Target: SKP1-like protein 1B from *Cryptomeria japonica*: MAEERNVILLSSDNEQFHVEFEEALQMKYVKNVIKLQGDDKKFIKDSDSDRVLTVTNVSSSIFKKVIEYIRYHLEANKSNKPKEEVKNWDTQFVNVNEQILVNLLMAADFLDVSNLLDLLCQTVADKIKDLSPEQIRERFNIKNDFTPEEEDQIRREIQWAFD
Binder, an 81-residue minibinder, as it starts: MFFKYLIVFKEFLDFLEEKFEEVEEDDDDDDIEEFLKKVRKAIKKLKEKFGSKFEIQLRVFDVAYPGNKEANKILEIIKEE

Predicted starting complex, target first:
Amino acid sequence: MAEERNVILLSSDNEQFHVEFEEALQMKYVKNVIKLQGDDKKFIKDSDSDRVLTVTNVSSSIFKKVIEYIRYHLEANKSNKPKEEVKNWDTQFVNVNEQILVNLLMAADFLDVSNLLDLLCQTVADKIKDLSPEQIRERFNIKNDFTPEEEDQIRREIQWAFD
Amino acid sequence: MFFKYLIVFKEFLDFLEEKFEEVEEDDDDDDIEEFLKKVRKAIKKLKEKFGSKFEIQLRVFDVAYPGNKEANKILEIIKEE
């Protein structure tokens, strides 16, 4: 039990994050990588080093927020915080600009942090549920759209099923 | 490119919802079954285009339409696939 080492996560911009083993297991992507390596030999290459895992899809700024979420919820669970207090904390946690929100959502999906992903999907859904596609494009300042040709191709293939 | 898929998925759901309303005004059960066959075919095409990005769009829109009867029926069909 006390023999488990911290896990070092390396962000896409090469910043190191030291997380406790329990925290690492909240990210199922990390849990699965540890499980697939299956033994302690793969993590003892460097003397005195903890386990190191490179995460190529998550920037350091987003990683900080994911880890913040995990740490709060682990502590909240251990101390039996009231559900309303936790809900208020979550509401403030997702009170960020839309680009950060989407980057968090993609990171939670990649790292497979299910409760965070659910929170983020609900937040995005609340922002878009009454918007037309054009309003969504304007709200989120979308710049890397499909080309008009790509959109037309997708639309034609969908409509083909109804012809 | 999360938003690209989001917009196309929204257009897809809006299109299917409109078509479903048209079919429901006709009391013919055969028309409904034919519509559902077309929906499943369209879903297969969309999954091919979106690949792994399909599931996250489904999660977002599953919570976006809590009271829309037609959209929820379509989303249930998508979940079955």

Structures and binding effects alike are computed here, not observed in any experiment.

## K10T + K38R + A42V + I56W

The first incumbent is the starting design. On its helix 1, Lys10 lies against the target's Pro133 and Ile136; on helix 2, Lys38 meets Phe162 and Ala42 sits only loosely near Ile158, Ala161 and Phe162; on helix 3, Ile56 covers Leu105 and Asp109. Rate K10T + K38R + A42V + I56W: helps, hurts, or neutral?

Hurts, and by a large predicted margin. The model cannot place this candidate reliably, so there are no new contacts to read. Trp is much bulkier than Ile and may not fit at position 56, but four changes came together and none can be singled out. The incumbent stays.

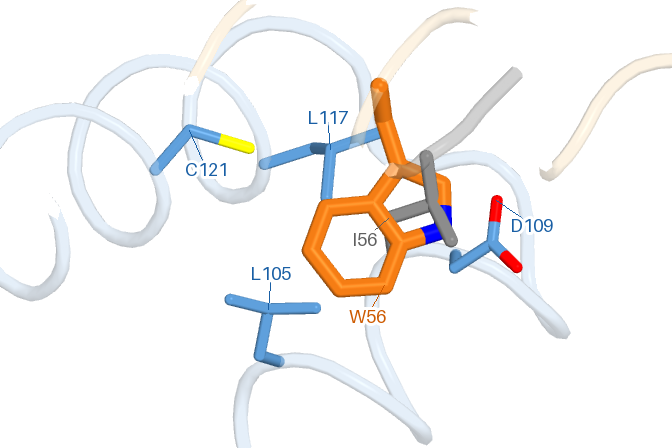
I56W near the target's Leu105, Asp109, Leu117 and Cys121, with the old side chain gray, the new one orange and the target's residues blue. Only one of the repeated predictions is pictured each time, with dashes for its possible hydrogen bonds; the discussion ignores those that don't recur across predictions.

## F3K + L6V + K10M + F35L

Three of these positions are on helix 1: Phe3 touches the target's Val102, Phe140 and Ile142, Leu6 touches Ile128, and Lys10 touches Pro133 and Ile136. The fourth, Phe35 on helix 2, rests on Phe162. Is binding to the target preserved in the F3K + L6V + K10M + F35L variant?

No, it's predicted to be greatly reduced. Again no dependable pose emerges. A plausible contributor is F3K, which puts a positive charge where an aromatic ring met mostly nonpolar residues, though its three companions may share the blame. The incumbent is unchanged.

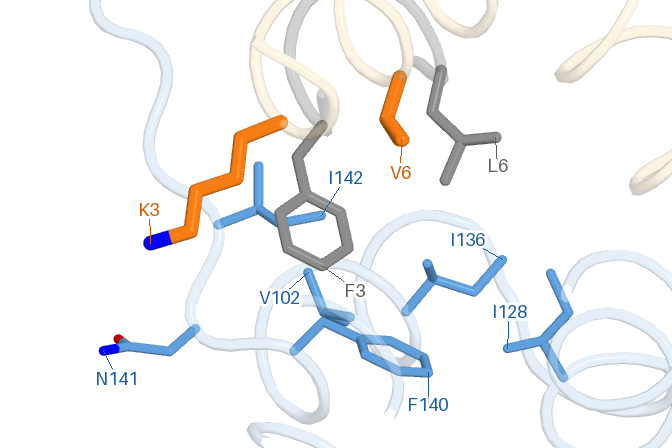
F3K and L6V, with the target's Val102, Ile128, Ile136, Phe140, Asn141 and Ile142.

## F3A + L6Q + K10R + A42L

The same helix 1 positions change again, with Phe3 on Val102, Phe140 and Ile142, Leu6 on Ile128, and Lys10 on Pro133 and Ile136. On helix 2, Ala42 has only slight contact with Ile158, Ala161 and Phe162. Verdict on F3A + L6Q + K10R + A42L?

Detrimental, with a large predicted loss. The model offers no trustworthy arrangement to inspect. Ala at 3 gives up most of the ring's nonpolar surface, and Gln at 6 brings polarity to a greasy spot; either could matter, but the set doesn't separate them. The incumbent holds.

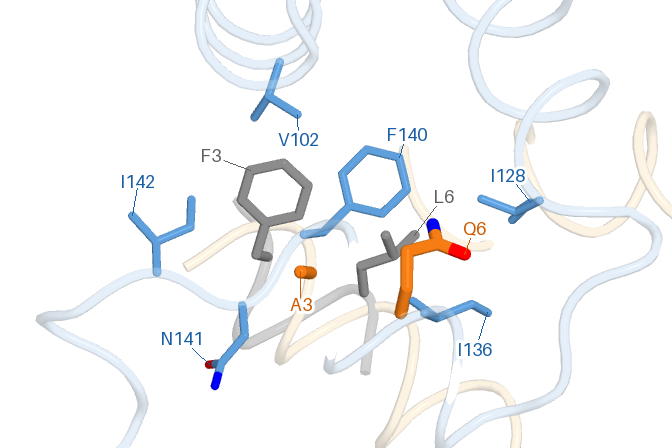
F3A and L6Q, with the target's Val102, Ile128, Ile136, Phe140, Asn141 and Ile142.

## K4Q + V63I

Lys4, on helix 1, reaches the target's Asn144, Asp145 and Phe146, and its side chain hydrogen-bonds to the backbone of Asp145. Val63, on helix 3, sits on Gln122 and Ala125. In a hypothetical where the incumbent acquires K4Q + V63I, which direction would binding move?

Upward, most likely, according to the prediction. Gln4 keeps only Phe146, while Ile63 holds both of Val63's partners. Nearby, Met1 now meets Phe146 and Phe3 reaches Glu98. The extra nonpolar bulk of Ile may help, but the pair was not split. Both changes carry forward into the new incumbent.

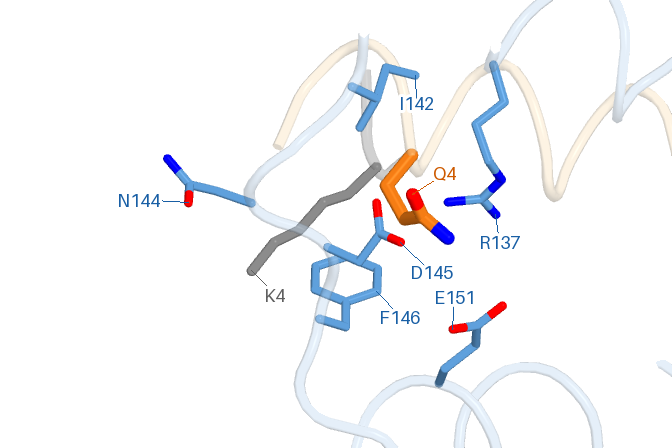
K4Q beside the target's Arg137, Ile142, Asn144, Asp145, Phe146 and Glu151.

## F3L + F12L + F35W + I63G

In the new incumbent, helix 1 places Phe3 on the target's Glu98, Val102, Phe140 and Ile142, and Phe12 on Ile158. Phe35 of helix 2 meets Phe162, and Ile63 of helix 3 meets Gln122 and Ala125. Is F3L + F12L + F35W + I63G a gain-of-affinity substitution?

No, it is predicted to reduce affinity. Leu3 retains Val102 and Ile142 but loses Glu98 and Phe140, while Leu12 and Trp35 keep their partners. Gly63 has no side chain to offer; only its backbone hydrogen-bonds to Gln122. Lost nonpolar surface at 3 and 63 is a reasonable suspect. None of the four is kept.

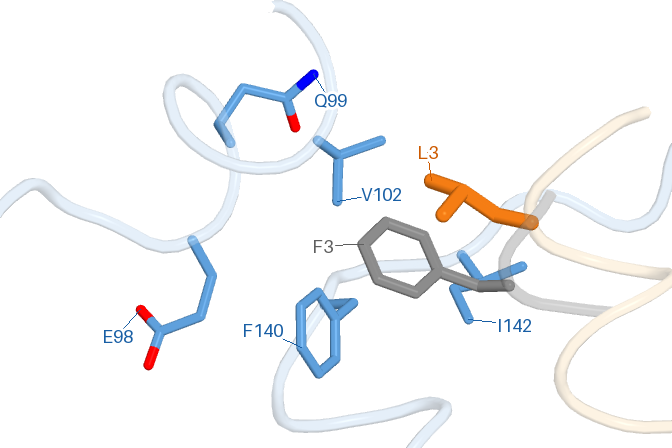
F3L against the target's Glu98, Gln99, Val102, Phe140 and Ile142.

## F3Y + I56Q + R59E + F61Y

Phe3 is on helix 1, touching Glu98, Val102, Phe140 and Ile142. The rest are on helix 3: Ile56 on Leu105 and Asp109, Arg59 on Leu117 and Cys121 with a salt bridge to the target's Asp118, and Phe61 on Ile128. I would appreciate it if you could let me know whether the F3Y + I56Q + R59E + F61Y substitution tends to improve or spoil binding to the target.

It tends to spoil it, and the predicted drop is large. No pose is firm enough to show new contacts. The clearest chemical concern is R59E: it replaces a positive charge facing Asp118 with a negative one, so attraction would turn to repulsion. The other three may contribute too. The incumbent remains.

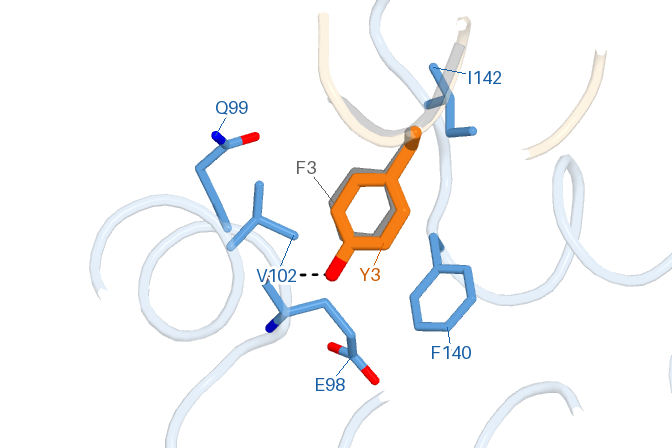
F3Y with the target's Glu98, Gln99, Val102, Phe140 and Ile142.

## F2L + I63L

Phe2, near the start of helix 1, lies on the target's Val102 and Leu105. Ile63, on helix 3, covers Gln122 and Ala125. Rate F2L + I63L: helps, hurts, or neutral?

Neutral, as far as the prediction can tell. Leu2 touches the same two residues as Phe2, and Leu63 keeps Gln122 while exchanging Ala125 for Cys121. Nonpolar side chains have replaced nonpolar side chains, which probably explains the small effect. With no gain, neither change is adopted.

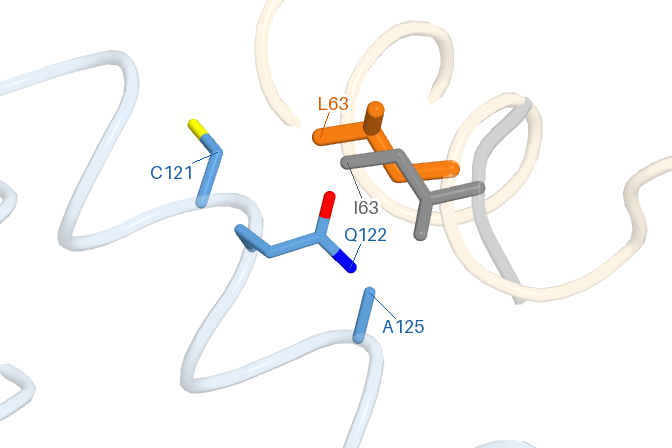
I63L at the target's Cys121, Gln122 and Ala125.

## K49L + A64L

Lys49, on helix 2, rests on the target's Ile154. Ala64, late in helix 3, nestles against Ala125 and Ile128. Is binding to the target preserved in the K49L + A64L variant?

No, it's reduced, by the model's estimate. Yet both new residues gain local contact: Leu49 adds Glu157 and Leu64 adds Lys129. Elsewhere, Ile7 loses Ile142 and Lys10 loses Ile136. One possibility is that the larger residue at 64 shifts the binder slightly, at helix 1's expense. The incumbent keeps Lys49 and Ala64.

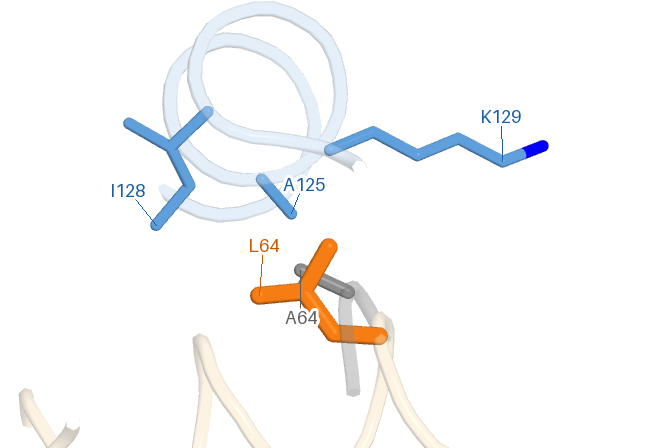
A64L among the target's Ala125, Ile128 and Lys129.

## Q4Y + I7Q + D14I + V60W

On helix 1, Gln4 touches the target's Phe146, Ile7 spans Pro133, Ile136, Arg137 and Ile142, and Asp14 only grazes Pro133. On helix 3, Val60 fits against Cys121, Val124 and Ala125. Verdict on Q4Y + I7Q + D14I + V60W?

Detrimental, with a large loss expected. The model gives no settled pose. Two changes look risky: Gln7 is polar where Ile met several nonpolar residues, and Trp60 is far larger than Val. Which one matters more, if either, is unresolved. Nothing carries forward.

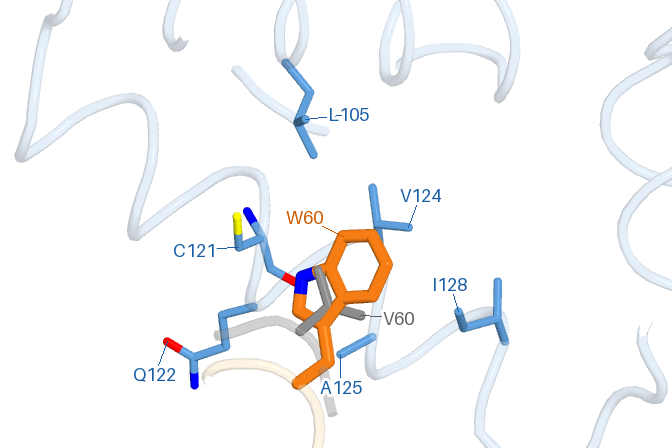
V60W with the target's Leu105, Cys121, Gln122, Val124, Ala125 and Ile128.

## F2I + A64Y

Phe2 on helix 1 still covers the target's Val102 and Leu105, and Ala64 on helix 3 still meets Ala125 and Ile128. In a hypothetical where the incumbent acquires F2I + A64Y, which direction would binding move?

Downward, most likely, and far down in the prediction. Ile2 keeps both old partners. Tyr64 keeps Ile128, loses Ala125, and gains Lys129 and Asp130, with a side-chain hydrogen bond to Asp130's backbone. Meanwhile Met1, Ile7 and Lys10 each lose a contact. The bulk of Tyr may disturb the fit elsewhere, outweighing its new bond. The incumbent stands.

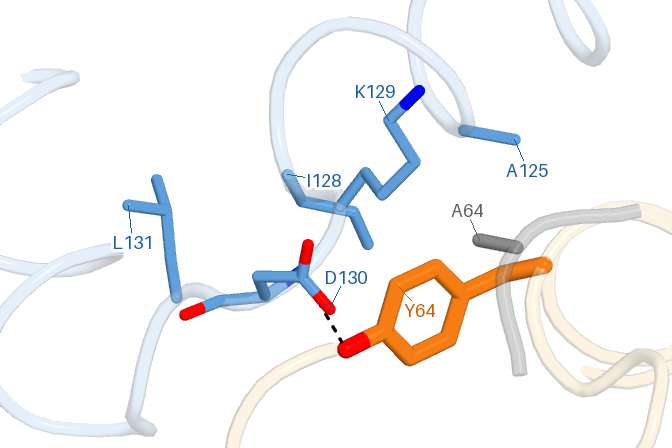
A64Y near the target's Ala125, Ile128, Lys129, Asp130 and Leu131.

## Q4Y + I63F

Gln4, on helix 1, touches the target's Phe146. Ile63, on helix 3, touches Gln122 and Ala125. Is Q4Y + I63F a gain-of-affinity substitution?

No, affinity is predicted to be about unchanged. Tyr4 adds Glu151 and Ile154 to Phe146; Phe63 keeps Gln122, drops Ala125 and picks up Asp118 and Cys121. Against that, Phe3 lets go of Glu98 and Ala64 of Ile128. The gains and losses may roughly cancel. The incumbent keeps Gln4 and Ile63.

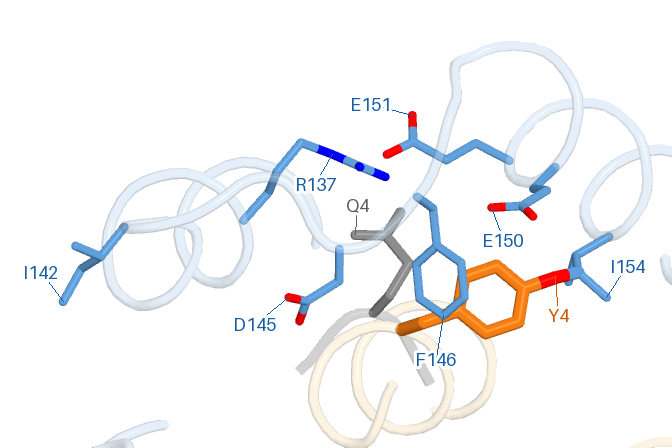
Q4Y by the target's Arg137, Ile142, Asp145, Phe146, Glu150, Glu151 and Ile154.

## I56L + I63V + A64I + K79E

Three of these are on helix 3: Ile56 on the target's Leu105 and Asp109, Ile63 on Gln122 and Ala125, and Ala64 on Ala125 and Ile128. Lys79, on helix 4, has no steady contact with the target. I would appreciate it if you could let me know whether the I56L + I63V + A64I + K79E substitution tends to improve or spoil binding to the target.

It tends to spoil it, with a large predicted fall. There is no reliable pose, so the contacts cannot say why. Most of these swaps are chemically mild; added bulk at 64 is one candidate cause, but only a guess. No change is retained.

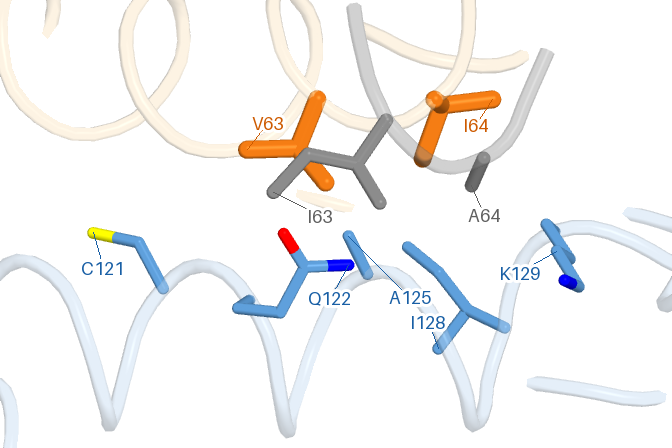
A64I and I63V with the target's Cys121, Gln122, Ala125, Ile128 and Lys129.

## F3W + L16A

Both positions are on helix 1. Phe3 touches the target's Glu98, Val102, Phe140 and Ile142; Leu16, farther along, meets Phe162. Rate F3W + L16A: helps, hurts, or neutral?

Helps, by prediction. Trp3 holds all four of Phe3's partners, and even the small Ala16 still touches Phe162. Phe2 gains Val124 and Leu6 gains Ile136, though Lys10 loses Ile136. Trp's larger aromatic surface suits a mostly nonpolar patch, a likely but unisolated reason. Both changes join the incumbent.

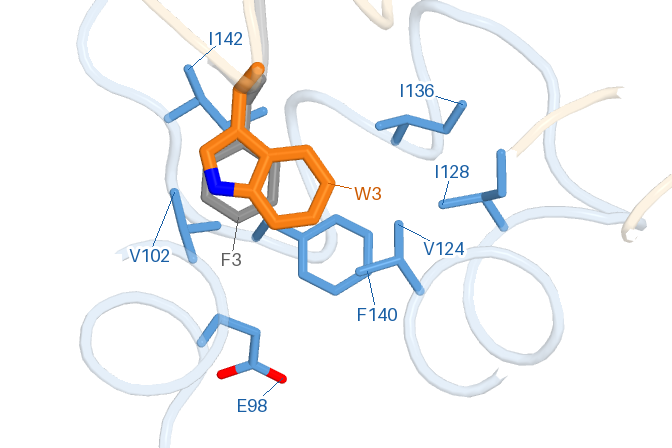
F3W with the target's Glu98, Val102, Val124, Ile128, Ile136, Phe140 and Ile142.

## I7L + A42V + E55R + V60I

Ile7, on helix 1, now touches the target's Ile136 and Arg137. Ala42, on helix 2, is only loosely near Ile158 and Ala161. On helix 3, Glu55 has no steady partner and Val60 sits on Cys121, Val124 and Ala125. Is binding to the target preserved in the I7L + A42V + E55R + V60I variant?

Preserved and improved, the model suggests. Leu7 adds Pro133 and Ile142, Val42 settles on Ile158, Arg55 forms a salt bridge with Asp109, and Ile60 keeps all of Val60's contacts. More nonpolar contact plus one new charge pairing fits the gain, without ranking the four. All are carried forward.

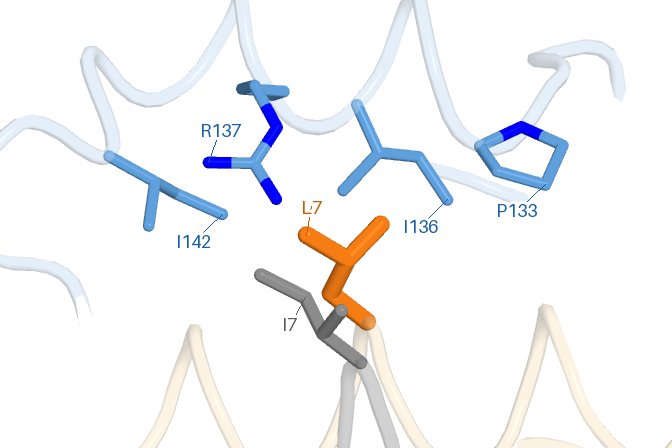
I7L with the target's Pro133, Ile136, Arg137 and Ile142.

## V39D + Y65F

Val39, on helix 2, has no steady contact with the target in the present incumbent. Tyr65, in the loop after helix 3, rests on Lys129. Verdict on V39D + Y65F?

Detrimental, with a large predicted loss. Phe65 keeps Lys129 and even adds Ile128, while Asp39 comes only faintly near Phe162. Phe2 loses Val124, and Val42 trades Ile158 for Ala161. These modest shifts don't account for so large a drop; a charge replacing a nonpolar residue at 39 is merely a suspect. The incumbent is kept.

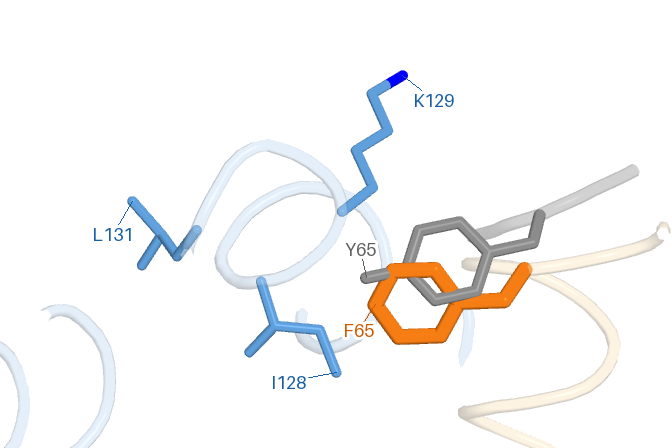
Y65F near the target's Ile128, Lys129 and Leu131.

## Q57I + N72Q

Gln57 on helix 3 and Asn72 on helix 4 both lack steady contact with the target. In a hypothetical where the incumbent acquires Q57I + N72Q, which direction would binding move?

Probably nowhere; it stays flat in the prediction. Neither Ile57 nor Gln72 finds a target partner, and the only noted shift is Phe2 losing Val124. Side chains that don't meet the target would be expected to have little direct effect on binding. The incumbent goes on without them.

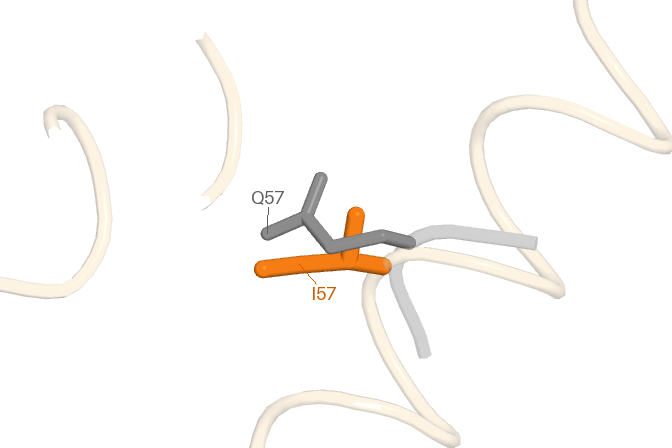
Q57I, with no target residue close enough to be drawn.

## Q4W + L7Y + K53I + F61S

On helix 1, Gln4 touches the target's Phe146 and Leu7 spans Pro133, Ile136, Arg137 and Ile142. On helix 3, Lys53 lies on Met106 and Phe61 on Ile128. Is Q4W + L7Y + K53I + F61S a gain-of-affinity substitution?

No, it is predicted to reduce affinity. Trp4 gains Glu151 and Ile154, and Tyr7 gains a hydrogen bond to Arg155 but loses Ile136 and Ile142. Ile53 still meets Met106, whereas Ser61 touches nothing steadily. Replacing a large ring with a small polar group at 61 likely costs nonpolar contact, though the other changes may also count. All four are dropped.

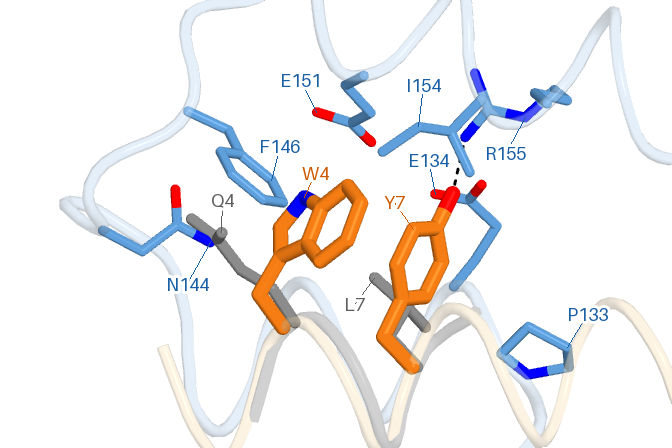
L7Y and Q4W with the target's Pro133, Glu134, Asn144, Phe146, Glu151, Ile154 and Arg155.

## K53I + I60F

Both positions are on helix 3. Lys53 lies on the target's Met106, and Ile60 fits against Cys121, Val124 and Ala125. I would appreciate it if you could let me know whether the K53I + I60F substitution tends to improve or spoil binding to the target.

It tends to spoil it, and the predicted loss is large. Ile53 hardly reaches Met106. Phe60 keeps Cys121 and Val124 and gains Leu105, but loses Ala125; Ile56 loses Leu105, Phe2 loses Val124 and Tyr65 loses Lys129. The bigger ring at 60 may crowd its neighbors. The incumbent is unchanged.

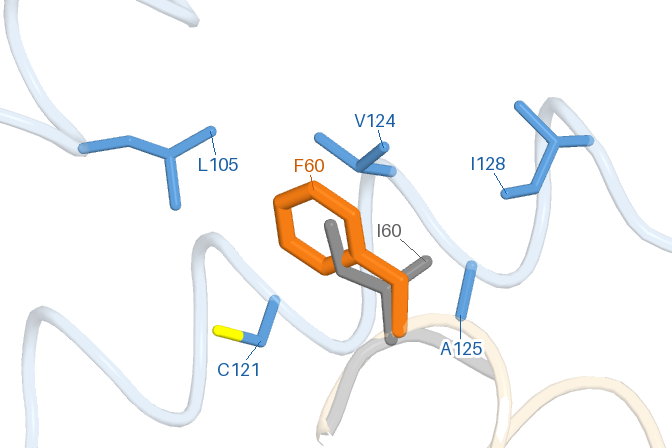
I60F beside the target's Leu105, Cys121, Val124, Ala125 and Ile128.

## What does this target want from a binder?

The best design overall carries K4Q + V63I + F3W + L16A + I7L + A42V + E55R + V60I, and is predicted to bind far better than the start: MFWQYLLVFKEFLDFAEEKFEEVEEDDDDDDIEEFLKKVRKVIKKLKEKFGSKFRIQLRIFDIAYPGNKEANKILEIIKEE

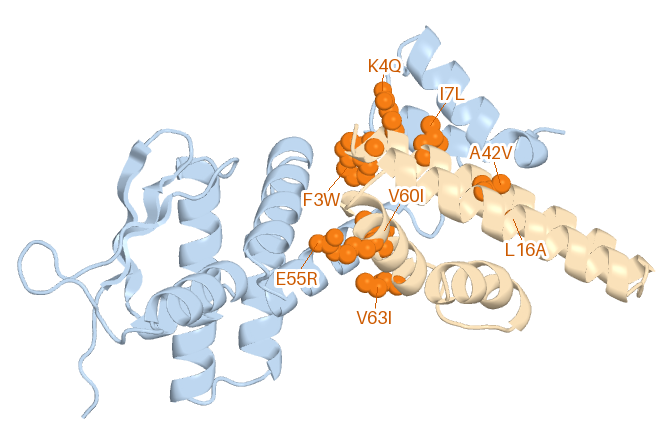
The whole final complex, target pale blue and binder pale orange, with the side chains that differ from the start as orange spheres.

The predictions favor a nonpolar face on helix 1. Position 3 seems to want a large aromatic side chain against Val102, Phe140 and Ile142: Trp came with a gain, while Lys, Ala, Leu and Tyr all sat in losing sets. Position 7 favors Leu over Gln or Tyr. Position 4 is less clear, since Gln came with a gain, Tyr was neutral in a pair and Trp was in a losing set.

On helix 3, position 60 favors a mid-sized nonpolar residue such as Ile against Cys121, Val124 and Ala125; Trp and Phe both accompanied large losses. Position 63 tolerates Ile, Leu or Phe, but Gly appeared in a loser. Position 64 is best left as Ala, because Leu, Ile and Tyr all came with losses. Phe61 and Ile56 also look worth keeping.

Charge matters where the target is acidic: Arg59 faces Asp118 and Arg55 faces Asp109, so positive side chains belong there, and a negative one at 59 is best avoided. Positions 57 and 72, away from the target, offer little to gain.

Every candidate combined changes, so these are leanings, not isolated effects. Extra contacts alone were no guarantee either: Tyr64 gained a hydrogen bond in a candidate that fared far worse.